# A nanobody against FliW: recognizing a strand edge and a mixed surface

The bacterial flagellar assembly factor FliW presents several kinds of chemistry in one site. A strand offers backbone hydrogen bonds, aromatic and aliphatic side chains form nonpolar patches, and a loop places an aspartate and a glutamine among them. A binder must cover the nonpolar surface without leaving buried polar groups unpaired.

Target sequence: MKVLEDTPAGEKTVLRVVPARIQLPWGLVGLREYTQAELFHLPDQLPLRWLRLVGEPSLDFVVVEPVGLIADYVPELFDEDAAAIGLESADDALVLNIVTVNRDEPVTATVNLVGPIVVNWKTKIGRQVILANHGRFNARHPLLGAAG

Starting nanobody: QVQLVESGGGSVQAGGSLRLSCAASGQTSSILSMGWFRQAPGKEREGVAALNTLLGYPYYADSVKGRFTVSLDNAKNTVYLQMNSLKPEDTALYYCAARVWPDGEGEGPGLTIYWGQGTQVTVSA

Modelled complex:
Amino acid sequence: MKVLEDTPAGEKTVLRVVPARIQLPWGLVGLREYTQAELFHLPDQLPLRWLRLVGEPSLDFVVVEPVGLIADYVPELFDEDAAAIGLESADDALVLNIVTVNRDEPVTATVNLVGPIVVNWKTKIGRQVILANHGRFNARHPLLGAAG
Amino acid sequence: QVQLVESGGGSVQAGGSLRLSCAASGQTSSILSMGWFRQAPGKEREGVAALNTLLGYPYYADSVKGRFTVSLDNAKNTVYLQMNSLKPEDTALYYCAARVWPDGEGEGPGLTIYWGQGTQVTVSA
């Protein structure tokens, strides 16, 4: 990743990104008024991604794709949830799990494996769902921190 | 506000090794990732290596993979860059960088980068 030429040391740089736009017609739990969202990532920060709920104020969430990060995570949707977002194939589904970060010392994080946001990538319509197989998963699954 | 102080730069012959260090101070709980960029004269500043503090997944530029290793000591808020098999094209001013969680409206996570003053690395043939 390249950073355009910048001011000398002691300064800060604020980058701009072009996010993917996602519609959330049902909002998120507790945040039903936020129906527009933006998803972005930085290549050097993967697998972490950022989800911004657009509004006044905007709200930022840390999300992850579980593939390659969460072992044995095979989310199963209820048929009505798949139909609601127009999913025709599992291959079109983008699964995003919300991360909760506790920045107290020490920094810890958990991921909600029970209630992911599922996005139909063809339509860009998403919904936060409770999985049909939710009983197999933890709503506060620990994420491993950086090596100390 | 995060302050970064680099050390460990210098001159070395091709094939040699150097180890850079960067200590962070100030609002260090706001740090999302730490890493290294470099800038040769007349070129754009480019990312070299980085670690995200939540998951510890390292990033490396293709040009340094297998030769450089980034590591992080969370207890000391210090990031290191071990540079092995150095080449003349690695010659640059190396900047420590910290990406931070947002602290104001309109900023996204990791979009704000604080920089150190840079430490010179010179690799002679």
């Amino acid at each position: 990743m390249k950073v355009l030429e910048d001011t000398p040391a002691g300064e800060k740089t604020v980058l701009r990104v072009v996010p993917a736009r996602i519609q959330l017609p049902w909002g998120l739990v507790g945040l039903r008024e936020y129906t527009q969202a933006e998803l972005f990532h930085l290549p050097d920060q993967l697998p972490l991604r950022w989800l911004r709920l657009v509004g006044e104020p905007s709200l930022d969430f840390v999300v992850v794709e579980p593939v390659g990060l969460i072992a044995d995570y095979v989310p199963e949707l209820f048929d009505e949830d798949a139909a609601a977002i127009g999913l025709e194939s599992a291959d079109d589904a983008l699964v995003l799990n919300i991360v909760t970060v506790n920045r107290d010392e020490p920094v810890t994080a958990t991921v909600n494996l029970v209630g992911p946001i599922v996005v139909n990538w063809k339509t860009k319509i998403g919904r936060q769902v409770i999985l049909a197989n939710h009983g197999r998963f933890n709503a506060r699954h620990p994420l491993l921190g950086a090596a100390g | 506000q995060v302050q970064l102080v680099e050390s460990g730069g210098g001159s070395v012959q091709a094939g040699g090794s150097l180890r850079l260090s960067c200590a962070a101070s100030g609002q260090t709980s706001s740090i999302l990732s730490m890493g290294w960029f470099r800038q040769a004269p007349g070129k754009e500043r480019e990312g070299v290596a980085a670690l995200n503090t939540l998951l510890g997944y390292p990033y490396y530029a293709d040009s340094v993979k297998g030769r450089f290793t980034v590591s992080l000591d969370n207890a000391k808020n210090t990031v290191y860059l071990q540079m092995n098999s150095l080449k003349p094209e690695d010659t640059a001013l190396y900047y420590c960088a910290a990406r931070v969680w947002p602290d104001g409206e309109g900023e996204g996570p990791g979009l704000t980068i604080y920089w150190g003053q840079g430490t010179q690395v010179t690799v002679s043939a």

Numbering is sequential along each chain and follows no antibody scheme. All structures and all gains or losses in binding described here are computed, and none has been checked by experiment.

In the starting design, the first lead, CDR2 lies against target Pro47 and Leu48, while the end of CDR3 and the adjoining framework pair with the target backbone from Glu11 to Leu15. Each mutant is made from the current lead and compared with it.

## 1. S33T

S33T, in CDR1, scores below the starting design. Binder Ser33 hydrogen-bonds to target Gln45, whereas threonine bonds to target Asp44 and rests against both. Binder Asn52 also moves its hydrogen bond to the Gln45 backbone, and binder Leu32 and Leu54 each lose a nonpolar contact. The extra methyl group appears to upset a closely fitted polar network.

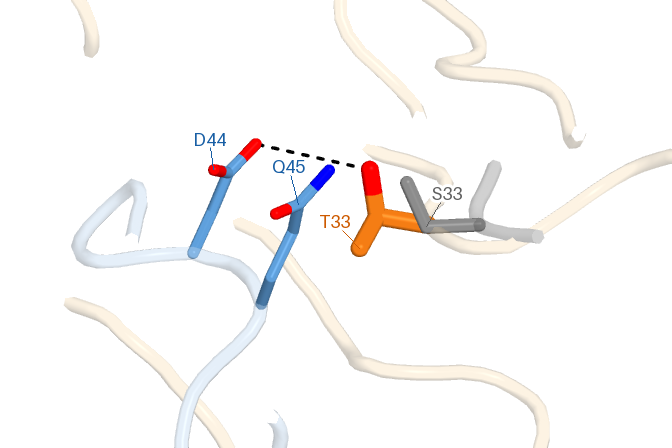
S33T with target Asp44 and Gln45, showing the old side chain in gray, the new in orange and target residues in blue. Dashes in these pictures mark polar contacts in a single prediction; some don't hold up in repeat predictions, and the text doesn't count them.

## 2. G110F

The CDR3 substitution G110F is expected to reduce affinity. Binder Gly110 only grazes target Leu42, and phenylalanine does no more than brush target Leu15. The nanobody shifts, and binder Ser33 and Asn52 exchange their original hydrogen bonds to target Gln45 for others. The ring seems to displace the binder without finding useful packing.

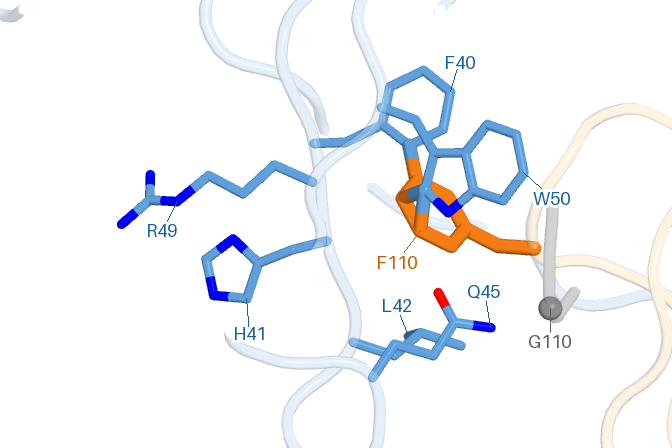
G110F with target Phe40, Leu42, Gln45 and Trp50.

## 3. S29Y/S33D

Together, S29Y/S33D in CDR1 are predicted to diminish binding sharply. In the current lead, Ser29 lies at the margin near target Arg103, and Ser33 bonds to target Gln45. The mutant cannot be placed reliably. Repulsion between the new aspartate and target Asp44 is plausible, but the bulky tyrosine may also contribute.

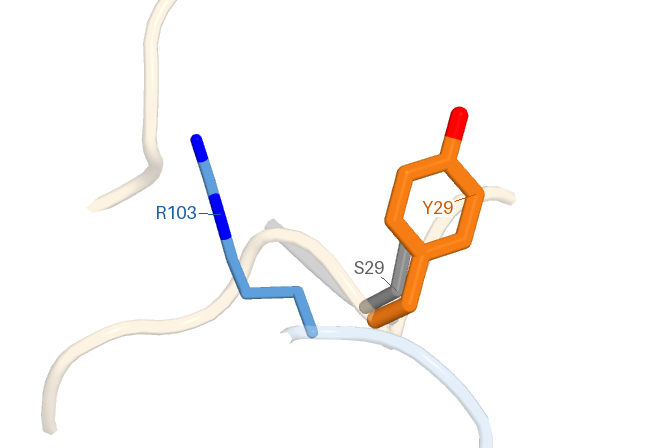
S29Y near target Arg103, with the mutant laid onto the earlier pose.

## 4. L54V

L54V, in CDR2, is expected to enhance affinity and gives a new current lead. Valine keeps the leucine's packing against target Leu48 and Val101, though not its backbone hydrogen bond to target Ala146. Binder Tyr59 gains contact with target Pro43, while binder Trp101 leaves target Trp50. A shorter hydrophobe may fit this patch more easily, although the contacts alone show no clear advantage.

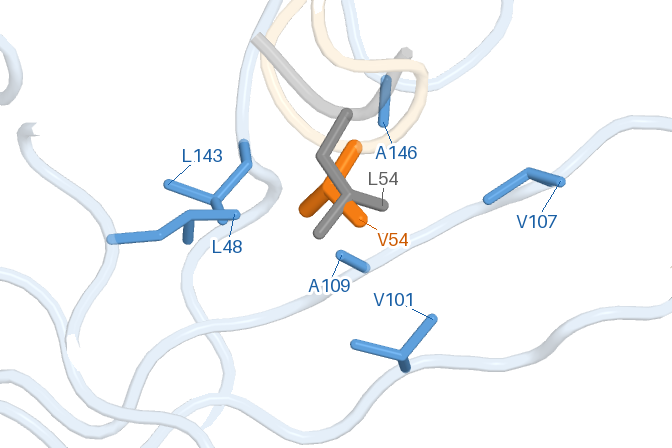
L54V with target Leu48, Val101, Leu143 and Ala146.

## 5. R99Y

R99Y, in CDR3, is computed to be strongly unfavorable. Binder Arg99 lies along target Leu42 and Gln45 and forms a salt bridge with target Asp44. No dependable binding mode emerges with tyrosine. A neutral ring cannot replace the ion pair, which probably accounts for part of the loss.

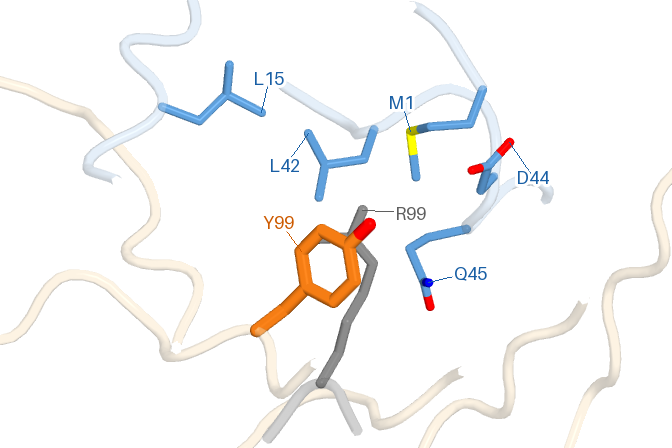
R99Y with target Leu42, Asp44 and Gln45.

## 6. P109Y

The CDR3 mutant P109Y scores far below the current lead. Binder Pro109 sits against target Trp50, and with tyrosine the position of the nanobody becomes uncertain. Proline both restricts a loop's backbone and packs well on aromatic rings, so the substitution may sacrifice shape and fit at once.

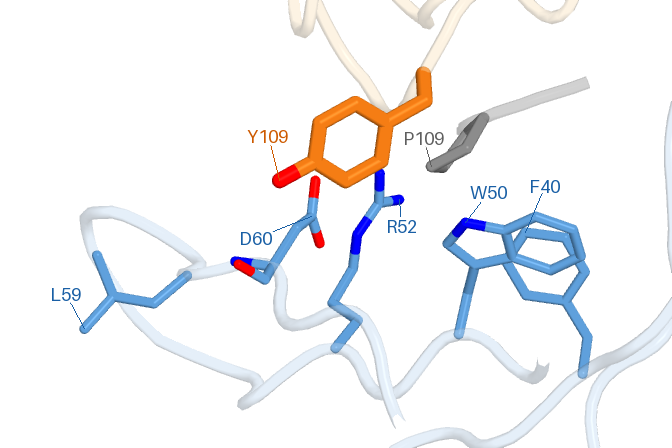
P109Y superimposed on the earlier pose, with target Phe40, Trp50, Arg52 and Asp60.

## 7. L32I

L32I, in CDR1, is expected to reduce affinity greatly. Both isomers contact target Trp50, but the nanobody repositions, and binder Trp101 trades target Val101 for Trp50. Binder Gln117 also reaches target Ala9. Moving the branch closer to the backbone may alter how the neighboring loops settle, even though the direct contact survives.

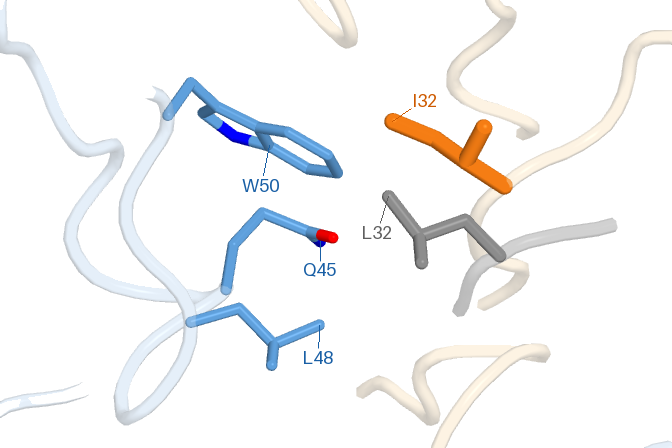
L32I with target Gln45, Leu48 and Trp50.

## 8. W101Q/G106Q

The CDR3 pair W101Q/G106Q is computed to be highly unfavorable. Binder Trp101 spans target Val62, Val101 and Arg103, whereas glutamine packs only against target Trp50. Binder position 106 stays peripheral. The complex rearranges, adding backbone hydrogen bonds from CDR1 to target Arg103 but breaking the bond from binder Ser33 to target Gln45. Loss of the broad indole is a likely cause, though neither substitution is tested alone.

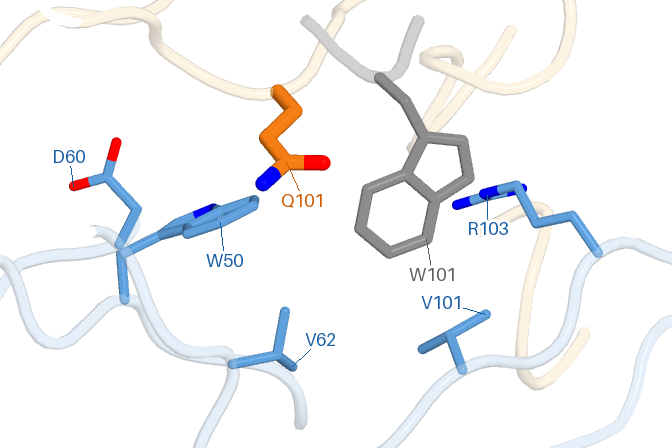
W101Q with target Trp50, Val62, Val101 and Arg103.

## 9. Y59M

In CDR2, Y59M is predicted to diminish binding severely. Binder Tyr59 leans on target Pro43 and Asp44, and the methionine mutant has no trustworthy placement. A flexible chain presumably supports this target loop less well than a flat, rigid ring.

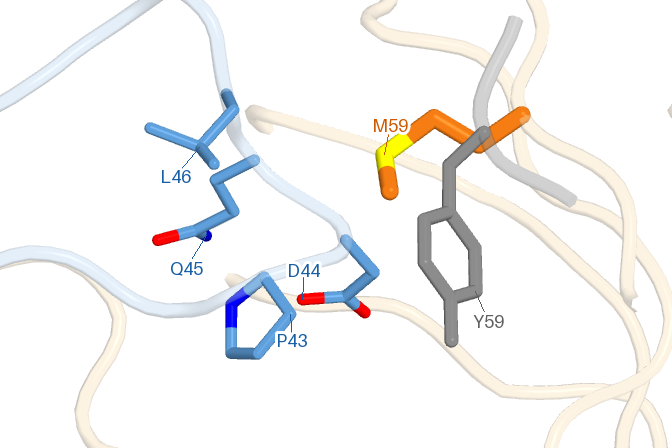
Y59M with target Pro43, Asp44, Gln45 and Leu46.

## 10. L55F/W101D

L55F/W101D, spanning CDR2 and CDR3, scores far below the current lead. Binder Leu55 nestles among target Pro47, Leu48, Leu69 and Leu143, while binder Trp101 covers two target valines and Arg103. The mutant's interface cannot be modelled with confidence. Phenylalanine may crowd the first patch, and aspartate would bring a charge to the largely nonpolar second.

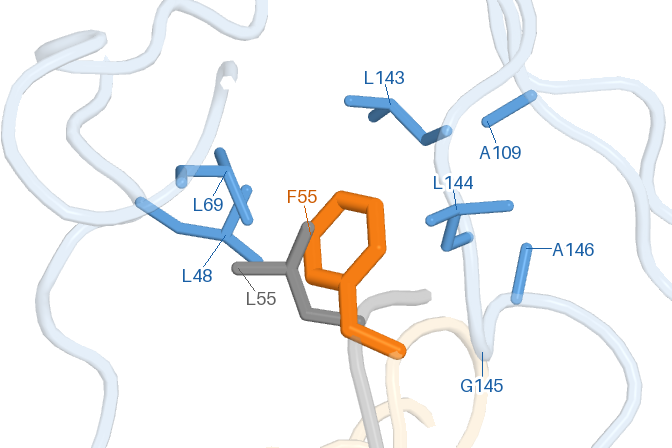
L55F laid onto the earlier pose, with target Leu48, Leu69 and Leu143.

## 11. N52T

N52T, in CDR2, is expected to reduce affinity substantially. In the current lead, Asn52 makes only light contact with target Gln45 and Leu48, and threonine packs more closely against both. Binder Glu105 even gains a salt bridge to target Lys12, although binder Trp101 loses target Val101. These contacts do not readily explain so large a penalty.

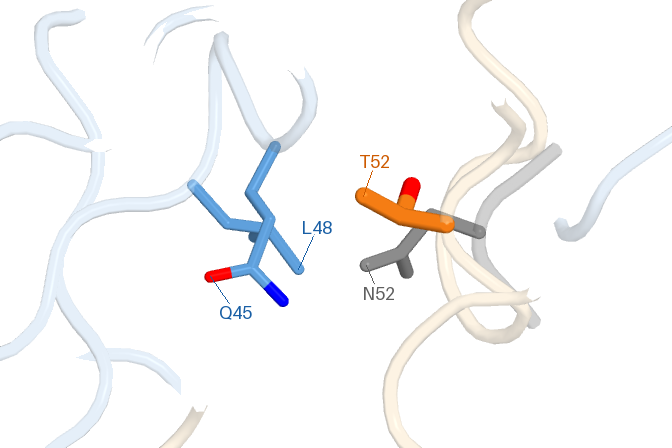
N52T with target Gln45 and Leu48.

## 12. T53V/L111Q

T53V/L111Q is computed to be very unfavorable. Binder position 53, in CDR2, skims target Val107 before and after. In CDR3, Leu111 packs against target Val17, Phe40 and Leu42, and glutamine retains only Phe40. It preserves the backbone pairing with target Leu15 and adds another hydrogen bond there. That bond probably fails to repay the lost hydrophobic burial, but a cost from T53V cannot be excluded.

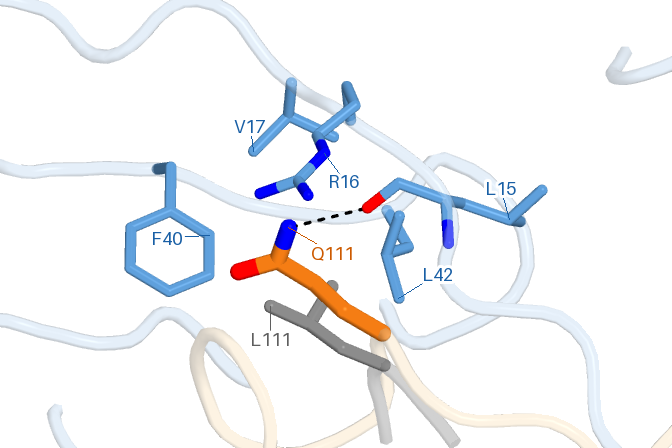
L111Q with target Leu15, Val17, Phe40 and Leu42.

## 13. A50S/W101G

The mutant A50S/W101G is predicted to diminish binding greatly. In CDR2, Ser50 hydrogen-bonds to target Asp44, which alanine scarcely reaches. In CDR3, glycine gives up the tryptophan's packing on target Val62, Val101 and Arg103. The nanobody moves, and its Tyr59 leaves target Pro43 and Asp44. The missing indole is again suspect, and again its effect is not isolated.

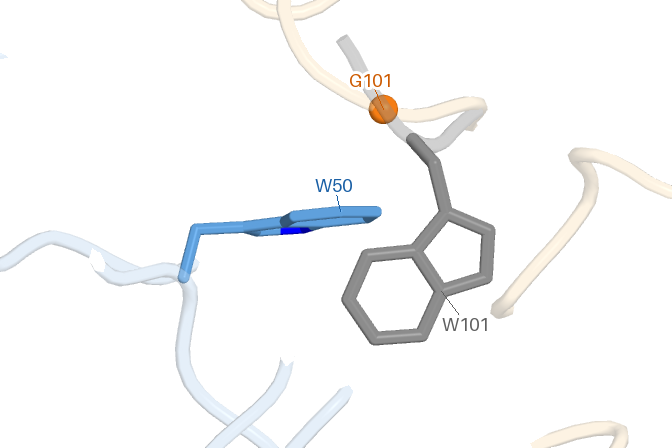
W101G near target Trp50, with the old binder laid onto the new pose.

## 14. V54L/L55F

V54L/L55F, in CDR2, scores far below the current lead. Binder Val54 and Leu55 jointly cover the patch around target Leu48, and the mutant finds no convincing orientation. Because V54L restores the starting residue, this is simply the starting design with Phe55. That points to the aromatic ring as a poor fit, at least beside a leucine at 54.

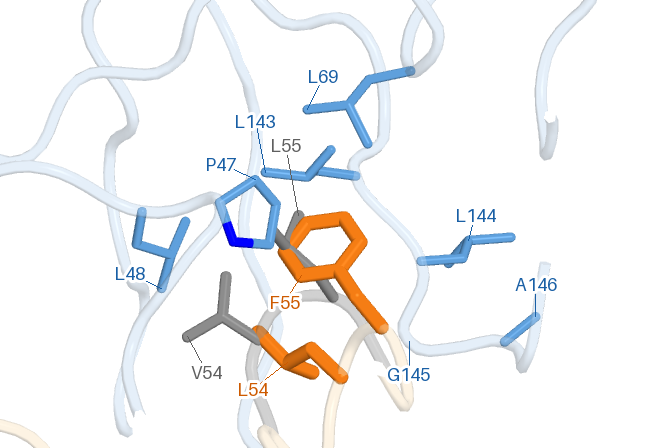
V54L/L55F with target Pro47, Leu48, Leu69 and Leu143.

## 15. I113L

I113L, in CDR3, is computed to be unfavorable. Both residues pair with the backbone of target Thr13, but only isoleucine packs against target Leu15. Binder Ser33 also loses its bond to target Gln45, and new aromatic contacts by binder Trp101 and Pro109 apparently do not compensate. A β-branched side chain may better suit this extended segment.

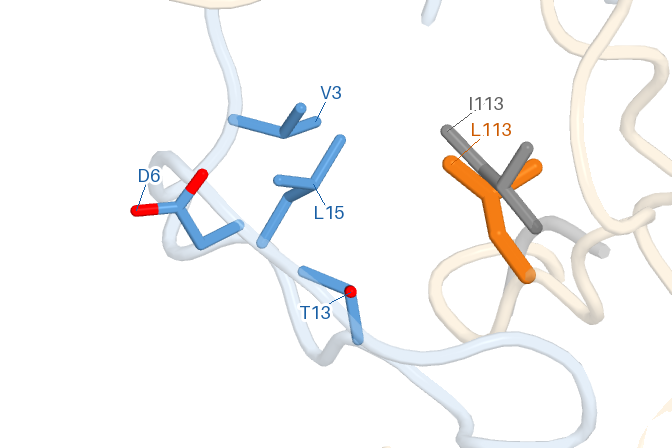
I113L with target Val3, Asp6, Thr13 and Leu15.

## 16. G56E/E107N

G56E/E107N is predicted to boost binding, and both substitutions join L54V in the current lead. In CDR2, Gly56 hardly meets target Gly145, whereas Glu56 makes a backbone-to-backbone hydrogen bond with target Leu144 and rests on target Ala146. In CDR3, Asn107 stays at the fringe near target Val14 and Arg52, and no longer approaches target Asp60 as the glutamate does. The gain could reflect the new CDR2 contacts, relief of charge repulsion, or both.

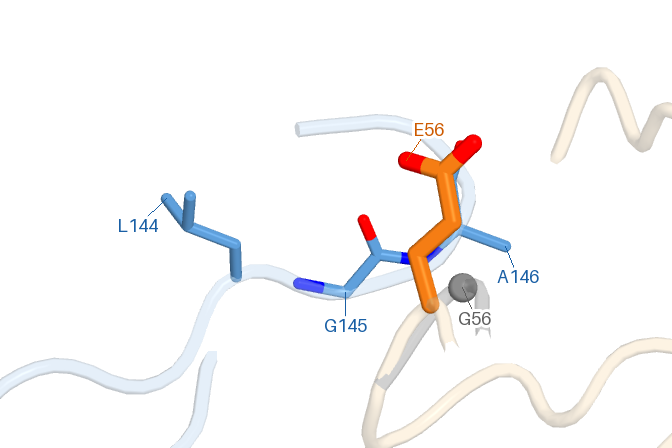
G56E with target Leu144, Gly145 and Ala146.

## The resulting design

The best design carries L54V/G56E/E107N and scores far above the start. Its interface is predicted with moderate confidence.

Final nanobody: QVQLVESGGGSVQAGGSLRLSCAASGQTSSILSMGWFRQAPGKEREGVAALNTVLEYPYYADSVKGRFTVSLDNAKNTVYLQMNSLKPEDTALYYCAARVWPDGEGNGPGLTIYWGQGTQVTVSA

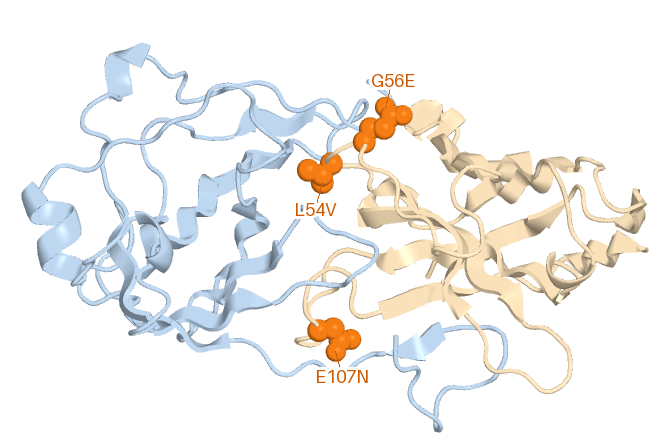
The final complex, with FliW in pale blue, the nanobody in pale orange and the side chains changed by L54V/G56E/E107N as orange spheres.

## What FliW asks of a binder

The predictions favor hydrophobic side chains matched in shape to each patch. Around target Leu48, they prefer a compact valine at binder position 54 and leucine at 55. Binder Leu32 and Pro109 meet target Trp50, binder Trp101 covers target Val62 and Val101, and binder Leu111 lies against target Val17, Phe40 and Leu42.

At the target's Asp44 and Gln45 loop, the favored binder residues are a small hydrogen-bonding serine at 33, asparagine at 52, an aromatic tyrosine at 59 and a positive arginine at 99. Backbone pairing flanks these contacts: binder Leu111, Ile113 and Trp115 run along target Leu15, Thr13 and Glu11, and binder Glu56, introduced together with Asn107, pairs with target Leu144.

The predictions argue against aromatic bulk at binder positions 55, 109 and 110, and against losing the arginine at 99 or the ring at 59. Polar or tiny replacements for Trp101, and a polar one for Leu111, also look costly, though that evidence comes from double mutants. Even conservative exchanges at binder positions 32, 33, 52 and 113 are disfavored, which suggests that this site responds to the precise shape of a side chain as well as to its chemical class.